Designing a minibinder for a Cytophagales nucleotidyl transferase domain

A helical phenylalanine stood out at this binding site, surrounded by aromatic and aliphatic side chains of the starting binder. It belonged to the target, a polymerase nucleotidyl transferase domain-containing protein from Cytophagales. All structures and binding outcomes here were predicted by computation, not measured.

Target sequence: MAFVTDLEAVNREVTDIMKRHYGDRLVKILLFGSYARGDFDEESDVDYLVLLDEENVSPFKEVATTVAARNAYYLDTLIDISAVVVSHNKFLTSNRIFFREVRKDAKCIYER

Starting 64-residue minibinder: PEYKYLYGLLLYIERNEDTIYVYADIPGFEYSAIKEDGEIYARADDPDDAEDFKKAVKKFLEEL

Computed backbone of the complex, before any changes:
């Protein structure tokens, strides 16, 4: 299936985007959701959790930081990238259900 | 409900008489705001995020 080949290309593009925007603040990128589990369909976003080396990260504000690059990729490929940006330390220590599920199922695609 | 974009994020906007409801959804995070009687009240999973969302909603609604 072409998805596995396309997924590697998507992983590379997301990594390039995030390195460009965050530089040395970028600690790790995790693939999660349906593409990490293998149960995606044609309408599924490709979901990434982006971990930064800082304490105060606003997921809402960081959507705006990366949106232009993610939209450009969508226009070029029709692949919808979802990127949630959070503090690395909060991800490691939080007991929120979302973070626990990501820690369980995610695949690391980039580590500083 | 109406669907509008703010910062590339999809917002759901619902109007009920004198009240405007605004919702945004990021995987793992939920944001909501209500405008009623000229005041905006916002909620998010992270309280610091709620204040930022409130400011963005206020600015967005002023441009409509």
């Amino acid at each position: 299936m072409a998805f596995v080949t396309d997924l590697e290309a998507v992983n590379r593009e997301v990594t390039d985007i995030m390195k460009r925007h965050y530089g040395d603040r970028l600690v790790k990128i995790l693939l999660f959701g349906s593409y990490a589990r293998g149960d995606f369909d044609e309408e599924s976003d490709v979901d990434y959790l982006v971990l930064l080396d800082e304490e105060n990260v606003s997921p809402f504000k960081e959507v705006a930081t990366t949106v232009a690059a993610r939209n450009a990729y969508y226009l070029d490929t029709l692949i919808d990238i979802s990127a949630v940006v959070v503090s690395h330390n909060k991800f490691l220590t939080s007991n929120r259900i979302f973070f626990r599920e990501v820690r369980k199922d995610a695949k690391c695609i980039y580590e500083r | 409900p109406e669907y509008k974009y703010l910062y590339g994020l999809l917002l759901y906007i619902e109007r009920n008489e004198d009240t405007i409801y605004v919702y945004a959804d990021i995987p793992g995070f939920e944001y909501s705001a209500i405008k009623e009687d000229g005041e905006i009240y916002a909620r998010a999973d992270d309280p610091d995020d709620a204040e930022d969302f409130k400011k963005a909603v206020k600015k967005f609604l002023e441009e409509l």

That phenylalanine, target Phe60, touched binder Tyr7, Leu9, Ile26, Tyr31, Phe53 and Ala56. Nearby, binder Phe29 lay against target Pro59, Val84, Val86 and Arg96. Binder Asp45, Asp46 and Asp52 formed salt bridges with target Arg96, Lys90 and Lys61, respectively. Each trial made one or more substitutions in the best binder so far, called the baseline, and was judged against it.

1. The Asp45Glu variant showed better predicted binding. In this binder loop, aspartate had formed a salt bridge with target Arg96. Glutamate kept the bridge and also rested against the arginine, so its extra methylene probably offered a more comfortable reach. Elsewhere, binder Pro27 met target Phe32, and binder Asp49 and Asp52 gained hydrogen bonds, although Ile26 and Phe29 gave up some packing. Glu45 entered the baseline.

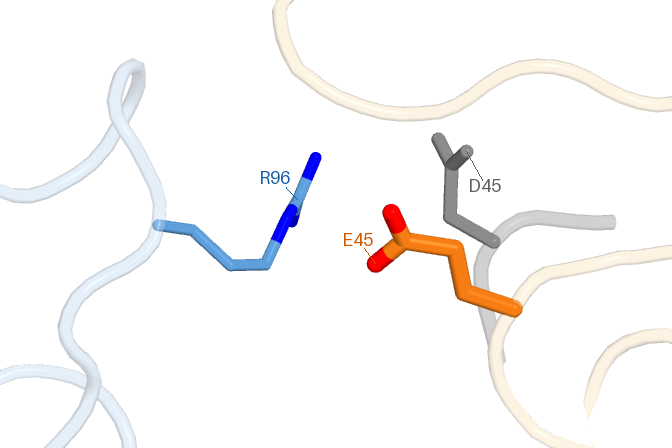
Asp45Glu beside target Arg96, with the old side chain in gray, the new one in orange and the target in blue. The close-ups each come from a single predicted structure, whose polar contacts are dashed; a bond that most other predictions lack is treated as absent in the text.

2. With Leu9Phe present, the binder's hold on the target was predicted to loosen. Leucine, on the binder's second strand, had touched target Phe60 and Val63. Phenylalanine retained only Val63, and binder Pro27 parted from target Phe32. Both side chains are hydrophobic, so the larger, rigid ring may simply have fitted less well. Leu9 stayed.

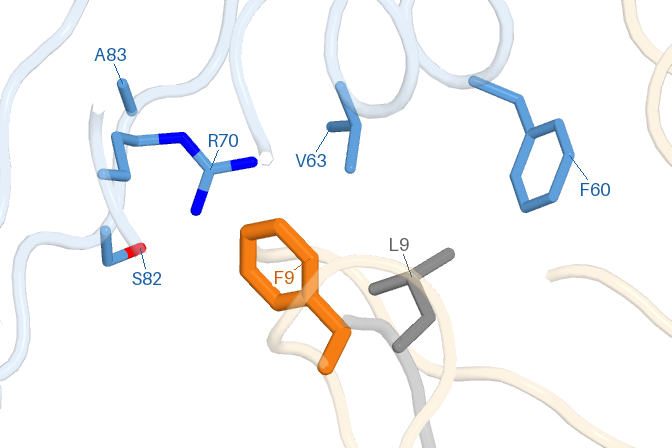
Leu9Phe with target Phe60, Val63, Arg70, Ser82 and Ala83.

3. The model suggested that Leu9Glu + Glu45Leu left affinity lower than before. Binder Glu9 still reached target Val63 but not Phe60, while binder Leu45 only grazed target Arg96 and could form no salt bridge. The pair put a charge against a nonpolar surface and removed one from beside an arginine. Either could have been costly, and neither was kept.

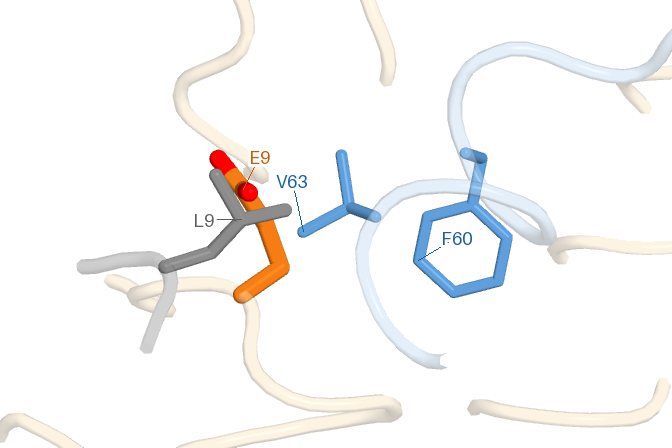
Leu9Glu beside target Phe60 and Val63.

4. Next came Leu9Val + Lys55Glu, which hurt predicted binding. Valine preserved leucine's contacts with target Phe60 and Val63, and position 55, on the binder's helix, had no lasting contact before or after. Binder Ile26 exchanged target Pro59 and Val63 for Phe60 and Val84. Binder Asp49 lost its hydrogen bond to the target backbone, while binder Asp52 gained a salt bridge to target Lys61. These mixed changes did not identify which substitution was responsible, and the baseline stood.

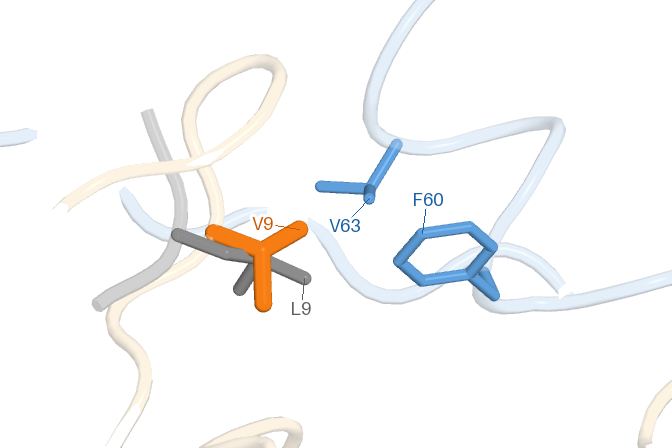
Leu9Val beside target Phe60 and Val63.

5. Asp46Glu left the binder's modelled hold about as it was. In the baseline, this loop aspartate only brushed target Lys90, whereas the longer glutamate formed a salt bridge with it. Exposed ion pairs often yield little because water already solvates both charges well, which may have applied here. Asp46 was retained.

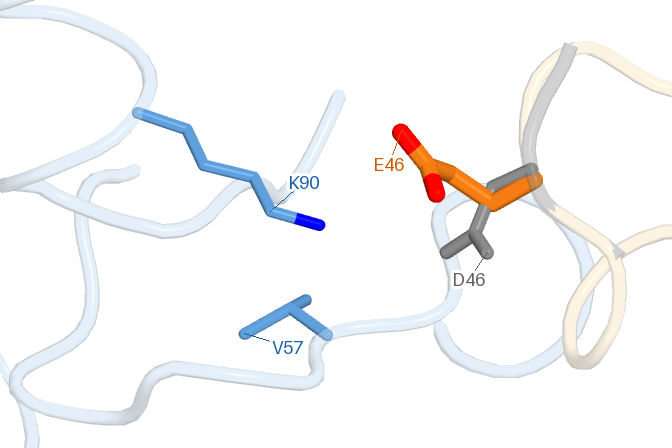
Asp46Glu with target Val57 and Lys90.

6. The Asp52His variant showed stronger computed binding. Aspartate, on the binder's helix, had hydrogen-bonded to target Ser58 and leaned against Lys61; histidine kept only the lysine contact. Binder Asp49 gained packing with target Phe60 but lost its own hydrogen bond to Ser58. The contacts did not readily explain the gain, though removing a negative charge one helical turn from binder Asp49 might have eased repulsion. His52 was carried forward.

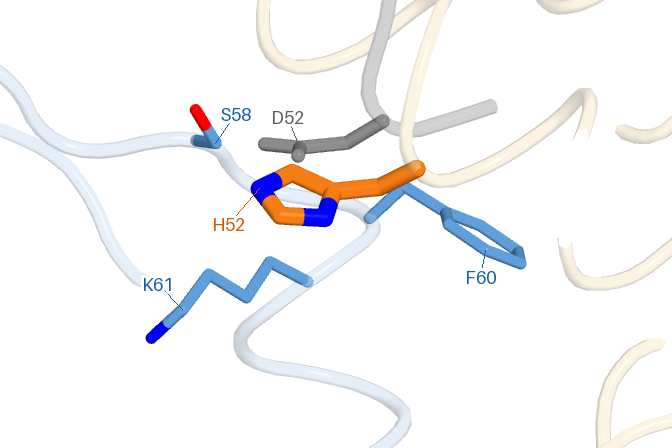
Asp52His with target Ser58, Phe60 and Lys61.

7. With Ile26Leu + Leu64Gln in place, the hold on the target was expected to tighten. On the binder's third strand, leucine touched target Pro59 and Val63 just as isoleucine had, and binder Asp49 recovered its hydrogen bond to target Ser58. The binder's last residue made no persistent contact as either leucine or glutamine. A better fit from the altered branching at position 26 was plausible, but that substitution was not tested alone. Both joined the baseline.

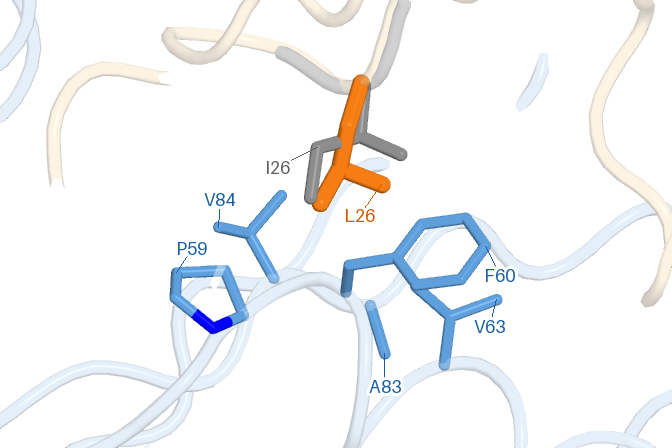
Ile26Leu among target Pro59, Phe60, Val63, Ala83 and Val84.

8. According to the model, Ala56Val left affinity far lower than before. Both residues touched target Phe60 from the binder's helix, but with valine present, binder Tyr7 lost contact with that ring. Valine branches close to the backbone and suits helices less well than alanine, so it may have crowded the ring or strained the helix. Ala56 stayed.

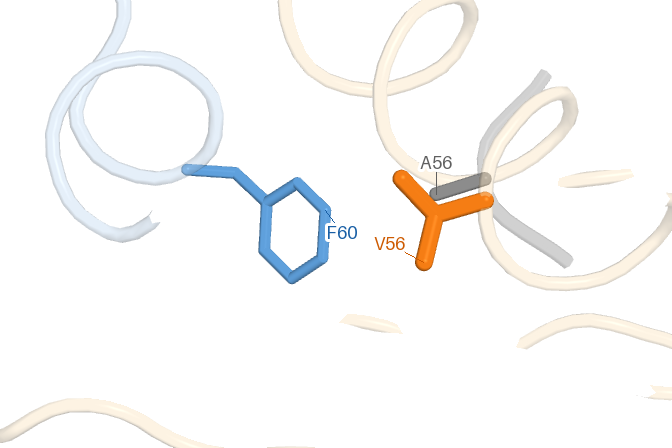
Ala56Val beside target Phe60.

9. The next trial, Tyr7Gly + Ala56Leu, greatly hurt predicted binding. In the baseline, the binder's loop residue Tyr7 spanned target Phe60, Ala64 and Val67, and binder Ala56 adjoined Phe60. The variant could not be placed reliably on the target, so its contacts were unknown. Removal of the aromatic side chain, added bulk at position 56, or both could have disrupted the fit. The baseline was unchanged.

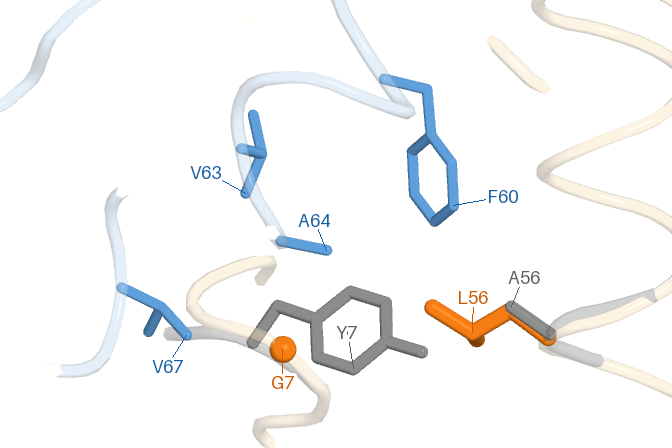
Tyr7Gly + Ala56Leu laid onto the earlier design's pose, with target Phe60, Val63, Ala64 and Val67.

10. Phe53Val left the computed hold far looser than the baseline's. Phenylalanine on the binder's helix had met target Phe60, and with valine no dependable binding arrangement emerged. The short side chain probably could not replace the ring's broad surface, and it may also have supported the binder's own fold less well. Phe53 was kept.

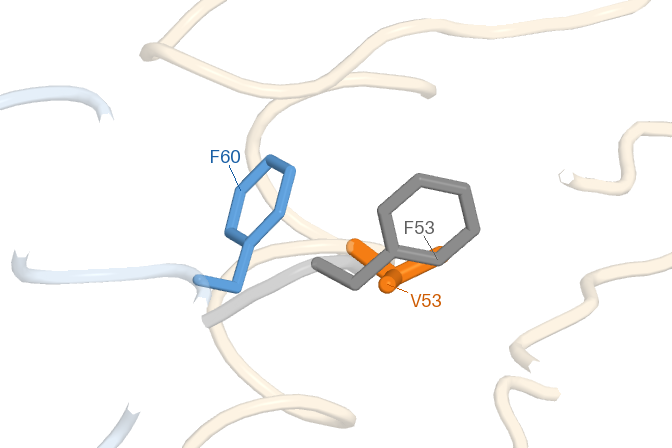
Phe53Val superimposed on the earlier design's pose, beside target Phe60.

11. The Leu9Val variant showed better predicted binding. The smaller strand residue kept target Val63 and released Phe60. Meanwhile, binder Tyr7 gained contact with target Val63 and a backbone hydrogen bond to Arg70, and binder His52 settled against target Ser58. Trimming position 9 may have made room for the tyrosine's loop. The same substitution had fared worse in trial 4, so either its partner Lys55Glu or the earlier baseline presumably made the difference. Val9 was carried forward.

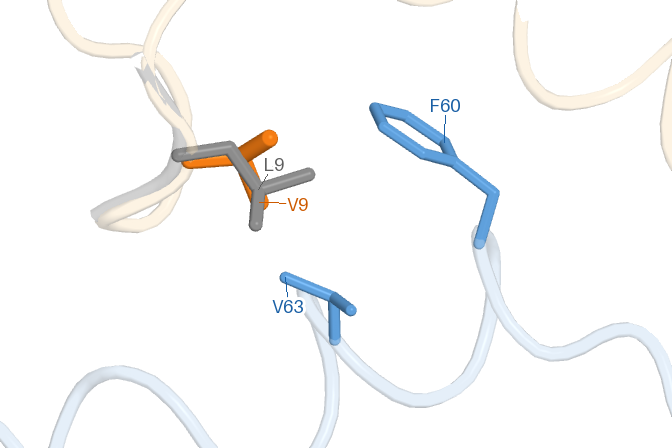
Leu9Val with target Phe60 and Val63.

12. With Ala56His present, the binder's grip was predicted to loosen. Histidine reached from the helix to target Ala64 as well as Phe60, and binder Leu6 and Val9 also came against Phe60. However, binder Pro27 left target Phe32, and target Arg96 lost both its hydrogen bond with the binder's Gly28 backbone and its packing with binder Glu45. The larger residue seemed to win local contact at the expense of the other side of the interface. Ala56 remained.

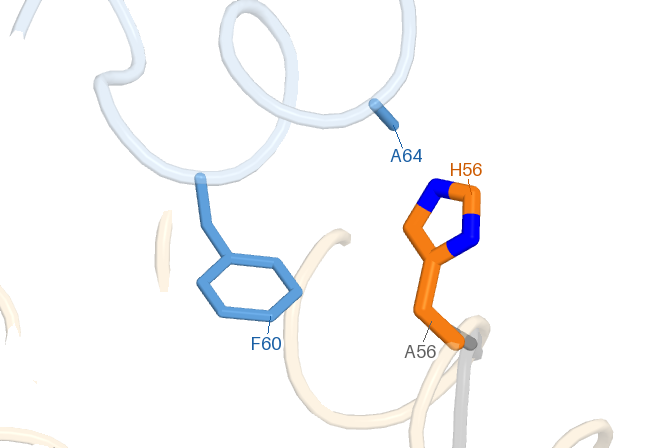
Ala56His beside target Phe60 and Ala64.

13. The model suggested that Phe53Leu left affinity much lower than before. Where the helical phenylalanine had rested on target Phe60, the leucine variant gave no trustworthy placement from which to read contacts. Together with the valine result, this implied that hydrophobicity was insufficient here, and that the ring's size or flat shape mattered. The substitution was dropped.

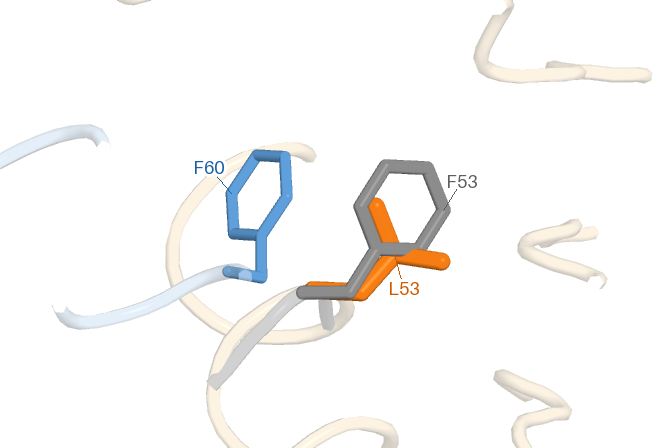
Phe53Leu laid onto the earlier design's pose, beside target Phe60.

14. Then came Leu26Val, which severely hurt modelled binding. From the third strand, leucine had reached target Pro59 and Val63; valine touched target Val84 instead. Binder Pro27 and His52 also lost their respective contacts with target Phe32 and Ser58. Valine was probably too short to span the gap to the target's helix. Leu26 stayed.

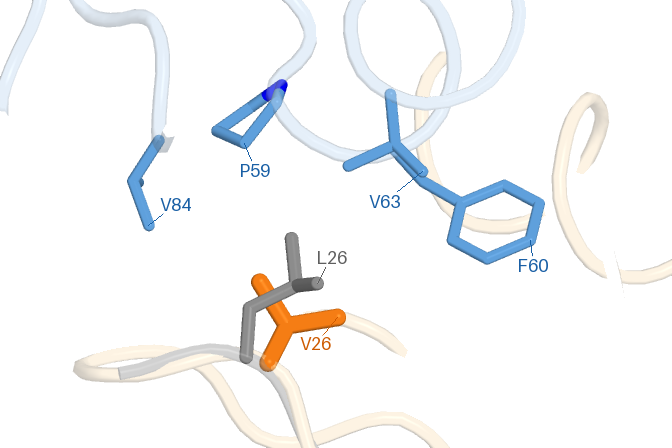
Leu26Val among target Pro59, Phe60, Val63 and Val84.

15. Tyr7Trp + Leu26Ala left the predicted hold much looser than the baseline's. Binder Tyr7 had lain along target Phe60, Val63, Ala64 and Val67, with a backbone hydrogen bond to Arg70, while binder Leu26 covered target Pro59 and Val63. The variant's position on the target was too uncertain to interpret. Shortening residue 26 had already proved costly, so the bulkier tryptophan could not be judged separately. Neither was adopted.

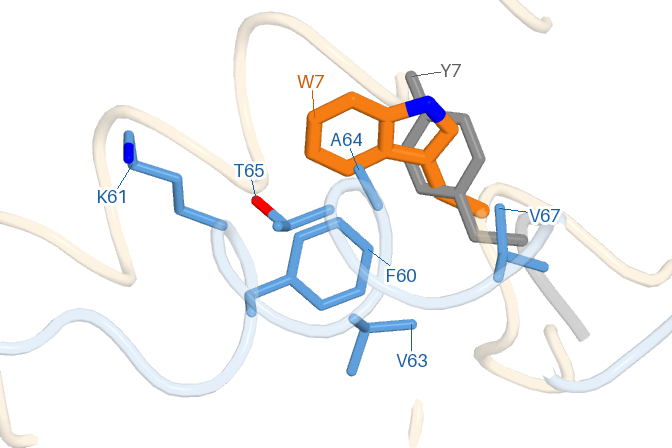
Tyr7Trp superimposed on the earlier design's pose, with target Phe60, Lys61, Val63, Ala64, Thr65 and Val67.

16. The Leu26Asp + Glu45Leu variant showed far poorer computed binding. Binder Asp26 abandoned target Pro59 and Val63 for a salt bridge with Lys90. Binder Leu45 found no stable partner, whereas glutamate had paired with target Lys90 and Arg96. The binder shifted, picking up other nonpolar contacts while its Tyr7 lost target Ala64, Val67 and Arg70. Exchanging the charged and hydrophobic positions apparently mismatched them with the site, and the baseline stood.

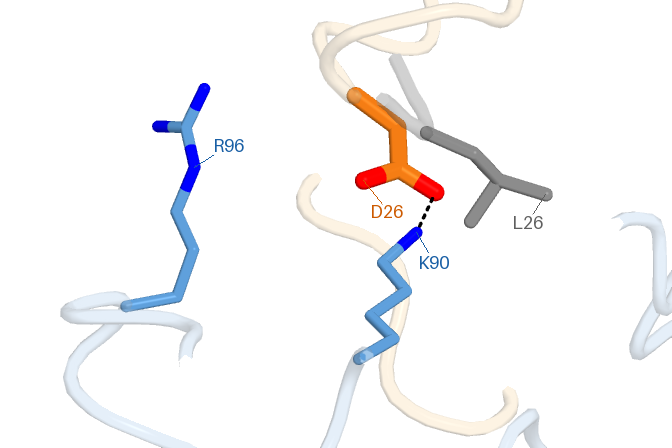
Leu26Asp with target Lys90 and Arg96, the old binder laid onto the new pose.

17. With Glu45Asp in place, the hold on the target was expected to loosen. The shorter loop residue kept a salt bridge to target Arg96 but lost the packing against it and the bridge to Lys90. Binder Pro27 again left target Phe32, and contacts around target Ser58 rearranged. This reversal of trial 1 supported the inference that length mattered even with charge unchanged. Glu45 was retained.

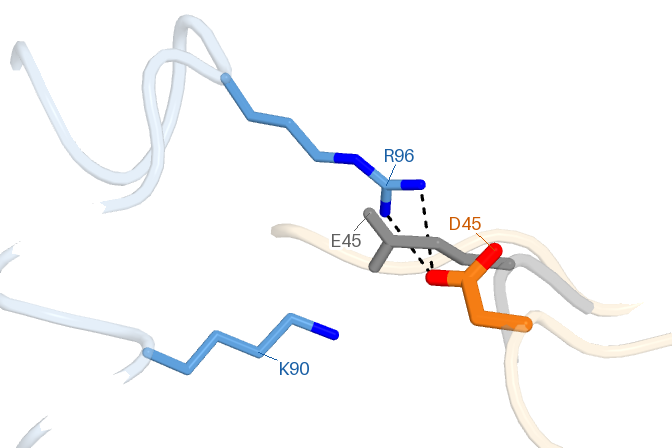
Glu45Asp beside target Lys90 and Arg96.

The best design overall came from trial 11 and carried Leu9Val + Ile26Leu + Asp45Glu + Asp52His + Leu64Gln. It was predicted to bind far better than the starting design, and its interface was modelled with confidence.

Final sequence: PEYKYLYGVLLYIERNEDTIYVYADLPGFEYSAIKEDGEIYARAEDPDDAEHFKKAVKKFLEEQ

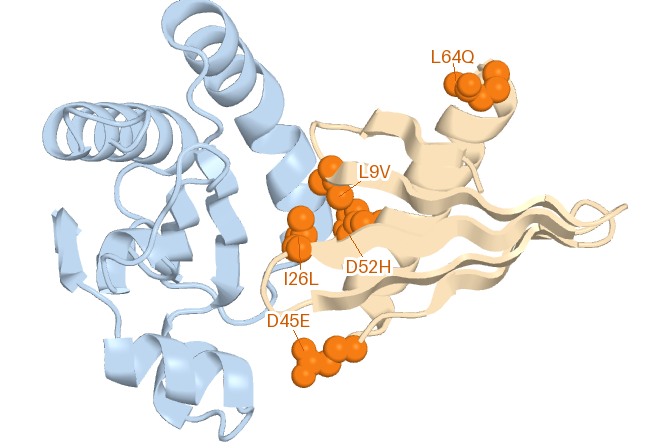
The whole final complex, with the target in pale blue, the binder in pale orange and side chains that differ from the start as orange spheres.

The predictions favored a closely fitted enclosure for target Phe60, built from binder Tyr7, Tyr31, Phe53 and Ala56. Position 53 did best with its aromatic ring and position 56 with a small alanine. Beside target Pro59 and Val63, the favored binder had a hydrophobic residue with leucine's reach at 26 and a compact valine at 9. Binder Pro27 and Phe29 covered the nonpolar surface around target Val84, and binder Gly28, Tyr31 and Asp49 supplied hydrogen bonds, though none of these was varied.

Among the polar positions, the predictions preferred glutamate at binder position 45, long enough to engage target Lys90 and Arg96, and histidine over aspartate at 52, beside target Ser58 and Lys61. In the binder, they argued against enlarging 56, replacing the ring at 53 with an aliphatic group, shortening 26 or 45, and putting phenylalanine at 9. Acidic residues at 9 or 26, leucine at 45 and replacements for Tyr7 also appeared unfavorable, although that evidence came only from paired substitutions.